Scientist: How does the starting antibody Fv sit on its target, toxin HicA from Actinomycetes?

Target: MGNEYQKSLKVLFKKLESEQGARIETRRKGWMIYPPDTSRSAVMIHKTPSDRRAWANMLSELRRSGFTV

Starting design: VH: EVQLLESGGGLVQPGGSLRLSCAASGFTFSSFDMSWVRQAPGKGLEWVSSISEDGGDTYYADSVKGRFTISRDNSKNTLYLQMNSLRAEDTAVYYCARTDFGSRSDTFYEVVWGQGTTVTVSS VL: QAVLTQPASLSASPGASASLTCTLRSGIKVSKFSIYWYQQKPGSPPQYLLRYFSDTNKQQGSGVPSRFSGSKDASANAGILLISGLQSEDEADYYCMINYASSDVFGGGTKLTVL

Computed backbone of the complex, before any changes:
Amino acid sequence: MGNEYQKSLKVLFKKLESEQGARIETRRKGWMIYPPDTSRSAVMIHKTPSDRRAWANMLSELRRSGFTV
Amino acid sequence: EVQLLESGGGLVQPGGSLRLSCAASGFTFSSFDMSWVRQAPGKGLEWVSSISEDGGDTYYADSVKGRFTISRDNSKNTLYLQMNSLRAEDTAVYYCARTDFGSRSDTFYEVVWGQGTTVTVSS
Amino acid sequence: QAVLTQPASLSASPGASASLTCTLRSGIKVSKFSIYWYQQKPGSPPQYLLRYFSDTNKQQGSGVPSRFSGSKDASANAGILLISGLQSEDEADYYCMINYASSDVFGGGTKLTVL
């Protein structure tokens, strides 16, 4: 989960910020992803995933907040 | 009403130990990260340690690593700080704080402070 | 170099405005962090004032008057606490904080005098 997860996050975050207008806030345990549409929920991304399904769950949350991932 | 009440402070000699407690009420304790913050006499605020809502992640300032241990008992709505190998520079008022952060994506953002408990480390 | 720098003191007249700055160290961009503000009066614990990330992502503390507001000055790499309509009760120490590098980091505090 370590190096490959962090590498995948960097790619994902660049896509969210550069292509889709996200603002990304740094927090102690990870990042808060704010969609450009303020009516949609922010998404918390953890530095350390909680289980093997963390990536898929994160993508689902991002899609519910209007991101294309 | 959200309340945090610290206890367990006192006078201790260098090298000694103390255990601080923070009794929480008025909110769902197990949903929030918690912190200890201290303030030496006449000085500013210094973060000491934080713990995740389930106790699984702990964080420490470099000045206390290896000497202090943060813990929580969610069944008792209580936060703890075990302080070992105390030094004169640990003399401070110690505050318990509820952070605006938890594991849920929709966590509350209001920070709440306790009243503080005084620790004095003196020969 | 300190992560957060605040001026040690600031004075302003009743009814005027005070602009308290919290400057982040070079290499840490203010745009990436929520800036938390706390007020502390002598003999009392700190009180949460507000958090500011952006105009659409901010939070006022319970009971904190609207004359307290947060902002950022990106060119100065700083968080700003603005207190308008200053009252004598606003005389206090003010601390900023960010969540940085798995830590909470406080500024050194600013003593605001209202005279």

Colleague: Heavy-chain Asp33 and Glu53 form salt bridges with target Lys29, heavy-chain Asp100 with target Arg27, and light-chain Asp104 with target Arg28. Light-chain loops also cover the target strands carrying Arg23, Glu25, Thr26 and Tyr34. Numbering is sequential along each chain. All structures and binding changes here are computed predictions, not observations.

Scientist: Heavy-chain Phe101 rests against target Lys29 and Met44, and light-chain Phe53 against target Arg23, Glu25 and Tyr34. How does phenylalanine 101 to tyrosine, with phenylalanine 53 to arginine, look for binding?

Colleague: Poor; predicted binding deteriorates. No reliable pose emerges, but arginine beside target Arg23 may trade aromatic packing for repulsion.

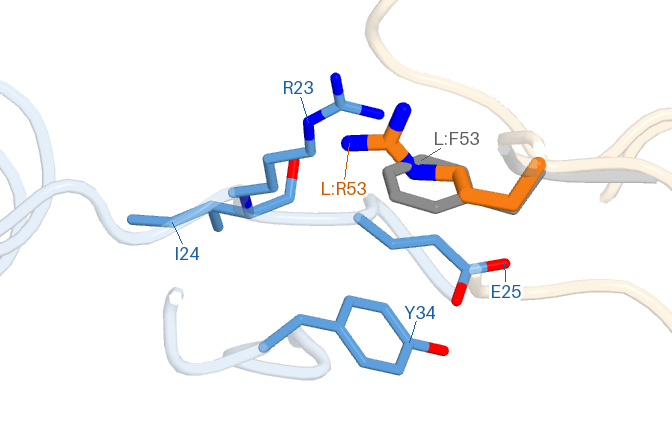
Light-chain phenylalanine 53 to arginine, overlaid near target Arg23, Glu25 and Tyr34, with the old side chain gray, the new orange and target residues blue. Each close-up shows one of several predicted models, with close polar atoms joined by dashes; only those that persist from model to model count as bonds in the text.

Scientist: Heavy-chain Tyr109 has no lasting contact. Does tyrosine 109 to glutamine, with light-chain aspartate 104 to glutamate at the bridge to target Arg28, leave binding intact?

Colleague: No, predicted binding is impaired, and the placement is uncertain. Glutamate keeps the charge, so its length may matter, or the tyrosine may support its loop.

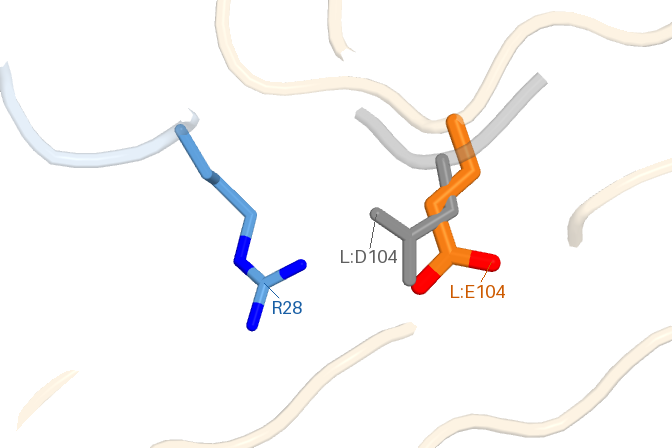
Light-chain aspartate 104 to glutamate, beside target Arg28.

Scientist: Do heavy-chain serine 103 to isoleucine and light-chain serine 54 to threonine impair binding? The first serine has no stable partner; the second grazes target Arg23.

Colleague: Yes, modelled binding suffers. There is no dependable pose, and those sparse contacts don't explain why.

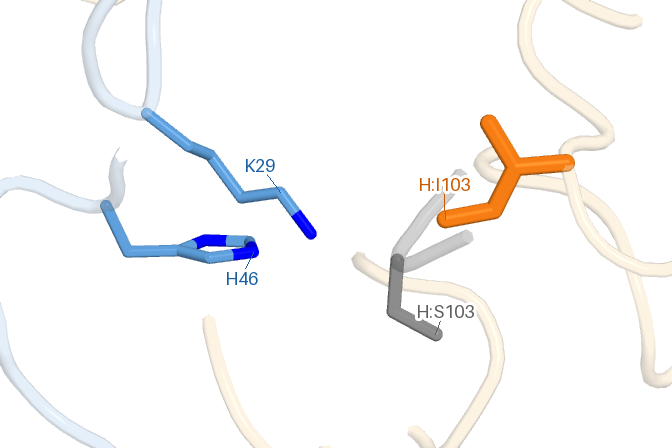
Heavy-chain serine 103 to isoleucine, overlaid near target Lys29 and His46.

Scientist: How does heavy-chain aspartate 33 to glutamine look, at the bridge to target Lys29?

Colleague: Poor; computed binding weakens, with no settled pose. Losing an acid beside this basic loop is a plausible cause.

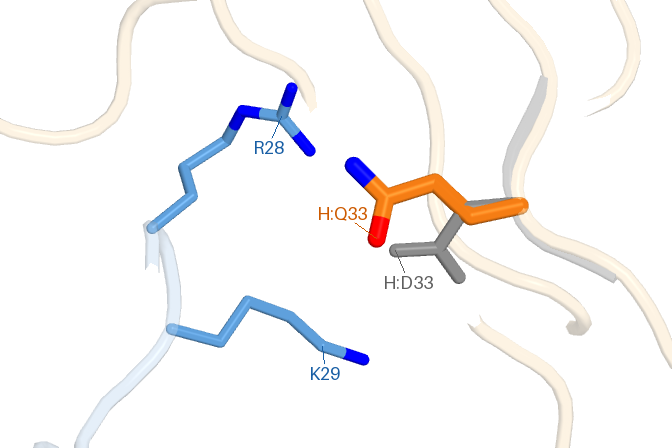
Heavy-chain aspartate 33 to glutamine, overlaid near target Arg28 and Lys29.

Scientist: Heavy-chain Asp100 pairs with target Arg27, while light-chain Lys32 pairs with target Glu17 and bonds backbone to backbone with Thr26. Do aspartate 100 to glutamate and lysine 32 to glutamate leave binding intact?

Colleague: No, they are predicted to impair it, leaving the pose unclear. Repulsion from target Glu17 could contribute, though neither substitution is isolated.

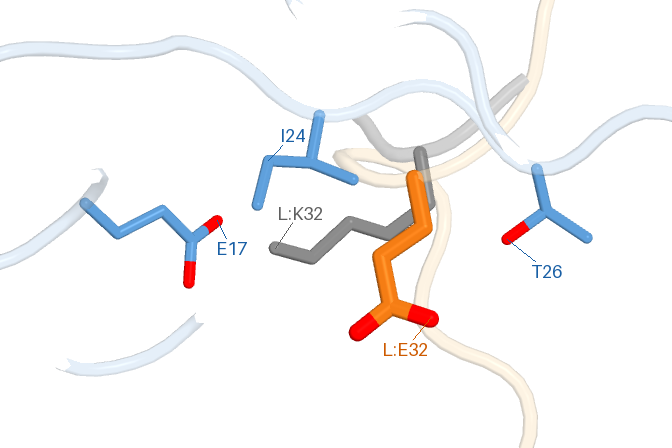
Light-chain lysine 32 to glutamate, beside target Glu17, Ile24 and Thr26.

Scientist: Light-chain Ser103 brushes target Arg28, which light-chain Asp104 bridges. Do serine 103 to methionine and aspartate 104 to asparagine impair binding?

Colleague: Yes, expected binding falls, without a trustworthy pose. The lost charge or the added bulk could be responsible.

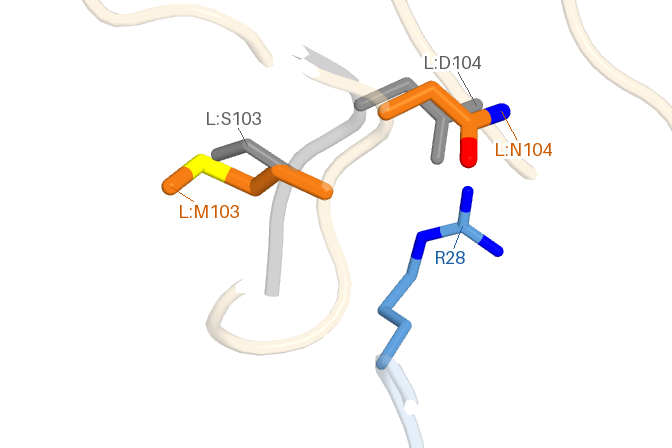
Light-chain aspartate 104 to asparagine and serine 103 to methionine, overlaid near target Arg28.

Scientist: Heavy-chain Asp106 lacks a steady partner, and light-chain Asn57 touches and hydrogen-bonds to target Tyr34. How do aspartate 106 to arginine and asparagine 57 to valine look?

Colleague: Promising: predicted binding improves, and this candidate replaces the start as the running best. The arginine reaches target Ser41, and the valine keeps the packing without the hydrogen bond. Light-chain Arg51 now bonds to target Tyr34 and bridges Glu25, while light-chain Lys32 trades its target Glu17 bridge for another bond to Thr26. These rearrangements may explain the gain, but neither substitution can take sole credit.

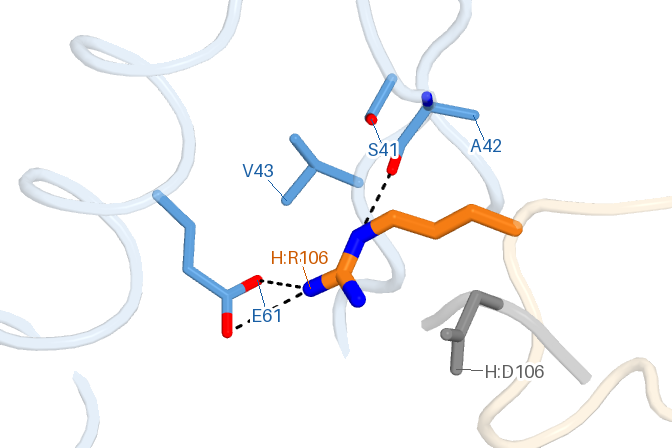
Heavy-chain aspartate 106 to arginine, beside target Ser41, Ala42, Val43 and Glu61.

Scientist: Light-chain Ser102 now hydrogen-bonds through its backbone to target Arg28. Does serine 102 to glycine leave binding intact?

Colleague: No, predicted binding drops sharply, with no reliable placement. Glycine retains the backbone atoms, so its flexibility may be unsettling the loop.

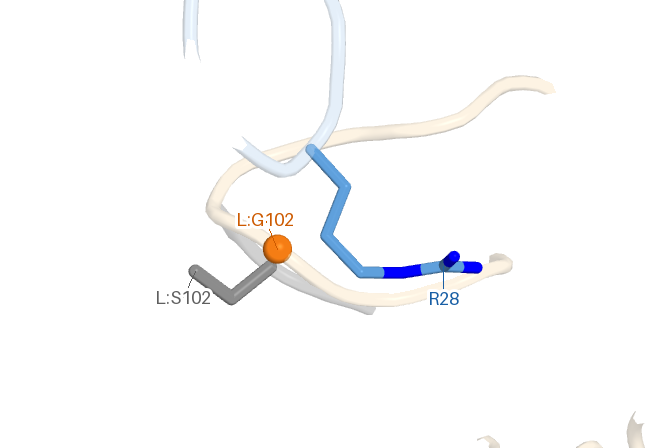
Light-chain serine 102 to glycine, overlaid near target Arg28.

Scientist: In the running best, heavy-chain Asp33 only grazes target Arg28. Does aspartate 33 to glutamine impair binding here?

Colleague: Yes, severely in the prediction, and the pose is unresolved. Losses in both backgrounds suggest the charge matters even without a steady salt bridge.

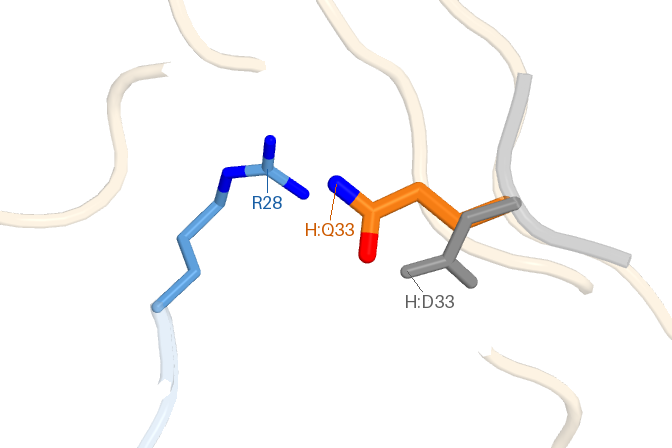
Heavy-chain aspartate 33 to glutamine, overlaid near target Arg28.

Scientist: Heavy-chain Ser50 skims target Arg28, and light-chain Ser34 hydrogen-bonds to target Glu25. How do serine 50 to glutamate and serine 34 to tyrosine look?

Colleague: Very poor; modelled binding deteriorates greatly. No clear pose remains, and either larger side chain might crowd the interface.

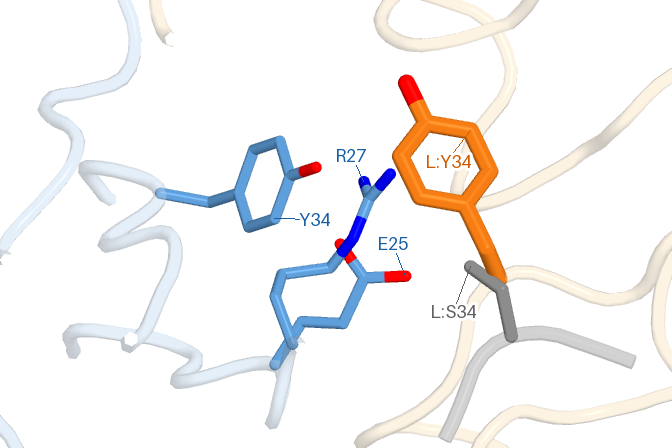
Light-chain serine 34 to tyrosine, beside target Glu25, Arg27 and Tyr34.

Scientist: Heavy-chain Ser103 brushes target Met44 and His46, and light-chain Val57 lies against target Tyr34. Do serine 103 to glutamine and valine 57 to tyrosine leave binding intact?

Colleague: No, computed binding is impaired. The glutamine makes only glancing contacts, and the tyrosine keeps the packing. Light-chain contacts with target Arg23, Arg28 and Tyr34 are lost elsewhere, perhaps outweighing those gained.

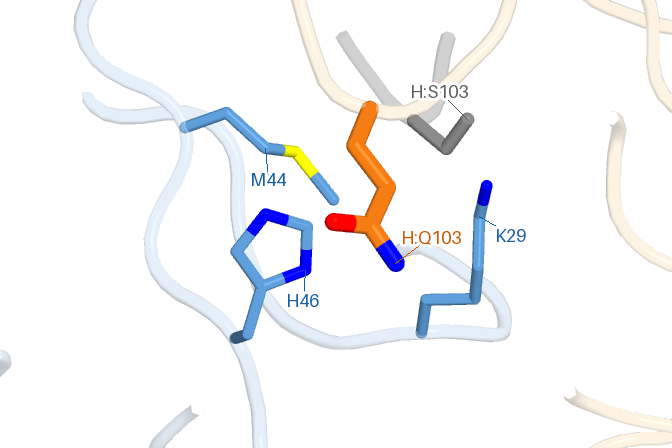
Heavy-chain serine 103 to glutamine, beside target Lys29, Met44 and His46.

Scientist: Heavy-chain Tyr59 leans on target Arg28 and Lys29, while light-chain Asn99 skims target Thr26, Arg27 and Arg28. Do tyrosine 59 to glycine and asparagine 99 to tryptophan impair binding?

Colleague: No; predicted binding is about the same, and the running best stays. Tryptophan packs against both target arginines, possibly offsetting the contacts glycine gives up.

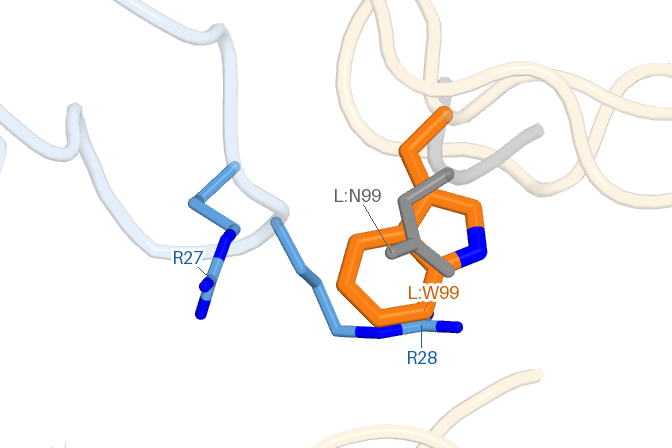
Light-chain asparagine 99 to tryptophan, beside target Arg27 and Arg28.

Scientist: How does heavy-chain serine 103 to arginine look, given the serine's faint contact with target Met44 and His46?

Colleague: Poor; expected binding deteriorates. The arginine finds no steady partner, the pose shifts, and contacts with target Ser41 and Arg28 are lost. This position may prefer a small residue.

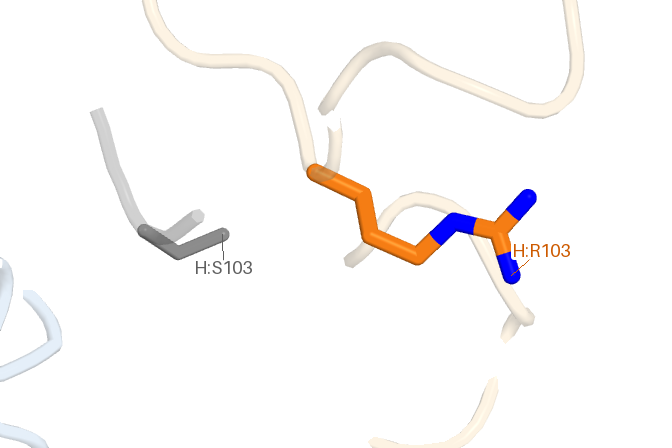
Heavy-chain serine 103 to arginine, with the old binder laid onto the new pose.

Scientist: Does light-chain asparagine 99 to glutamate, at that glancing contact with target Thr26 through Arg28, leave binding intact?

Colleague: Yes, and predicted binding improves, making this the running best. Glutamate bridges target Arg27 and hydrogen-bonds to the Arg28 backbone, so its charge and reach probably suit this basic loop.

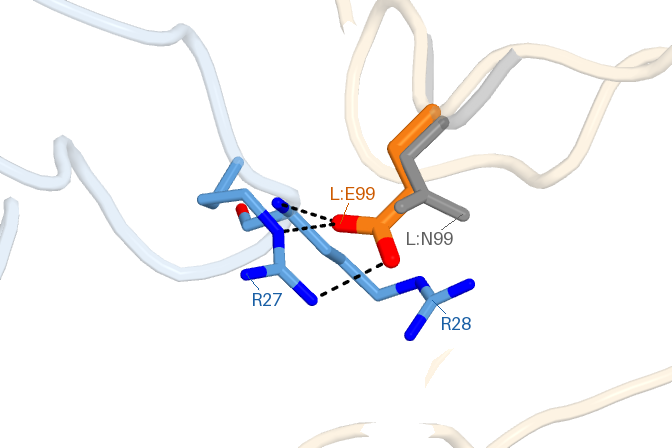
Light-chain asparagine 99 to glutamate, beside target Arg27 and Arg28.

Scientist: Does heavy-chain tyrosine 59 to phenylalanine, against target Arg28 and Lys29, impair binding?

Colleague: No; modelled binding is essentially intact, though the substitution isn't carried forward. The ring keeps both contacts, suggesting the hydroxyl is dispensable.

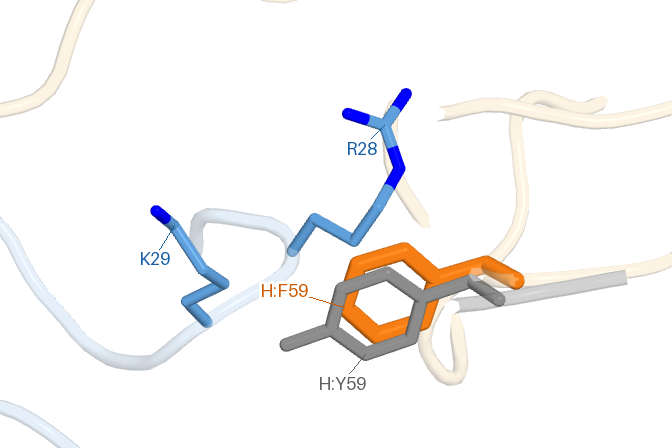
Heavy-chain tyrosine 59 to phenylalanine, beside target Arg28 and Lys29.

Scientist: How does light-chain phenylalanine 53 to histidine look, where the ring covers target Arg23, Glu25 and Tyr34?

Colleague: Poor; computed binding deteriorates. Histidine bonds to the backbone of target Ile24 but packs only against Glu25. That bond apparently cannot replace the broader nonpolar contact.

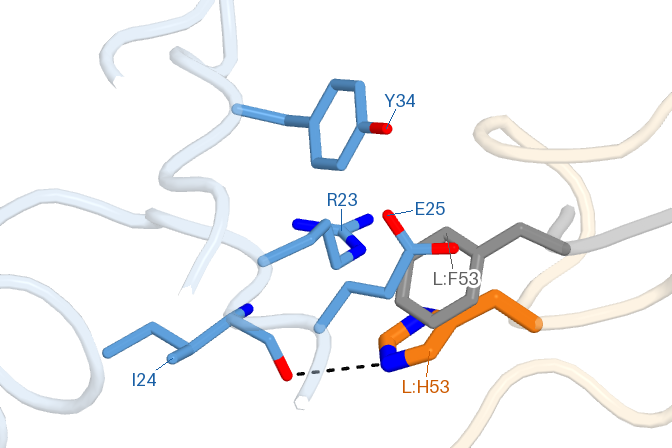
Light-chain phenylalanine 53 to histidine, beside target Arg23, Ile24, Glu25 and Tyr34.

Scientist: In the running best, light-chain Lys32 again bridges target Glu17 and holds the Thr26 backbone. Does lysine 32 to tyrosine leave binding intact?

Colleague: Yes, and predicted binding improves, so it is kept. Tyrosine hydrogen-bonds to target Glu17 and packs against Glu17 and Ile24, while its backbone still holds Thr26. The added packing probably outweighs the lost charge pair. Heavy-chain Asp57 also replaces heavy-chain Asp33 in bridging target Lys29.

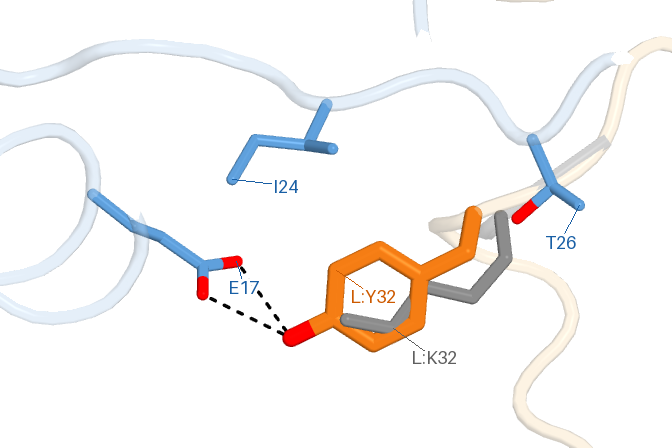
Light-chain lysine 32 to tyrosine, beside target Glu17, Ile24 and Thr26.

Scientist: Which candidate ranks highest overall?

Colleague: That one, combining heavy-chain Arg106 with light-chain Tyr32, Val57 and Glu99. Its predicted binding is far better than the start's, with a confidently modelled interface. Here heavy-chain Arg106 bridges target Glu61 and bonds to the Ala42 backbone. Light-chain Glu99 keeps its bond to the target Arg28 backbone, though its Arg27 bridge is not evident.

Final design: VH: EVQLLESGGGLVQPGGSLRLSCAASGFTFSSFDMSWVRQAPGKGLEWVSSISEDGGDTYYADSVKGRFTISRDNSKNTLYLQMNSLRAEDTAVYYCARTDFGSRSRTFYEVVWGQGTTVTVSS VL: QAVLTQPASLSASPGASASLTCTLRSGIKVSYFSIYWYQQKPGSPPQYLLRYFSDTVKQQGSGVPSRFSGSKDASANAGILLISGLQSEDEADYYCMIEYASSDVFGGGTKLTVL

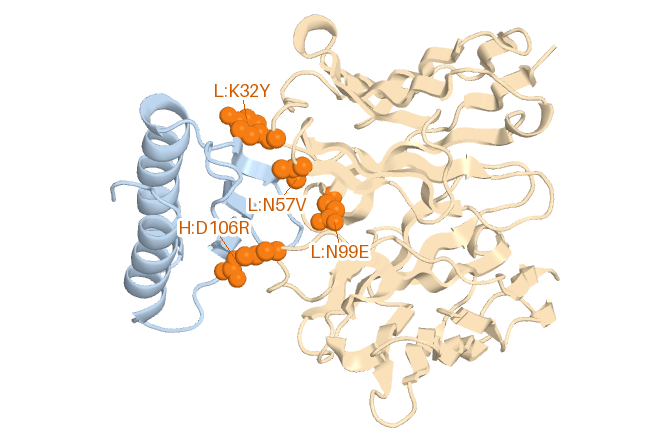
The final complex, target pale blue and binder pale orange, with side chains that differ from the start as orange spheres.

Scientist: So what does this target want from a binder?

Colleague: The predictions favor acids around the target's Arg27 to Lys29 loop: heavy-chain Asp33 and Asp57, and light-chain Glu99 and Asp104. Either tyrosine or phenylalanine at heavy-chain 59 supplies packing there. Along the target strands, they favor aromatic light-chain Tyr32 and Phe53, with small, polar light-chain Ser34 bonding to target Glu25. Heavy-chain Arg106 and light-chain Val57 are supported as a pair.

They argue against neutralizing heavy-chain Asp33, enlarging heavy-chain Ser103, putting glycine at light-chain 102, or making light-chain 53 polar. Altering light-chain Asp104, enlarging light-chain Ser34 and placing an acid opposite target Glu17 also look unfavorable, though that evidence comes only from paired substitutions.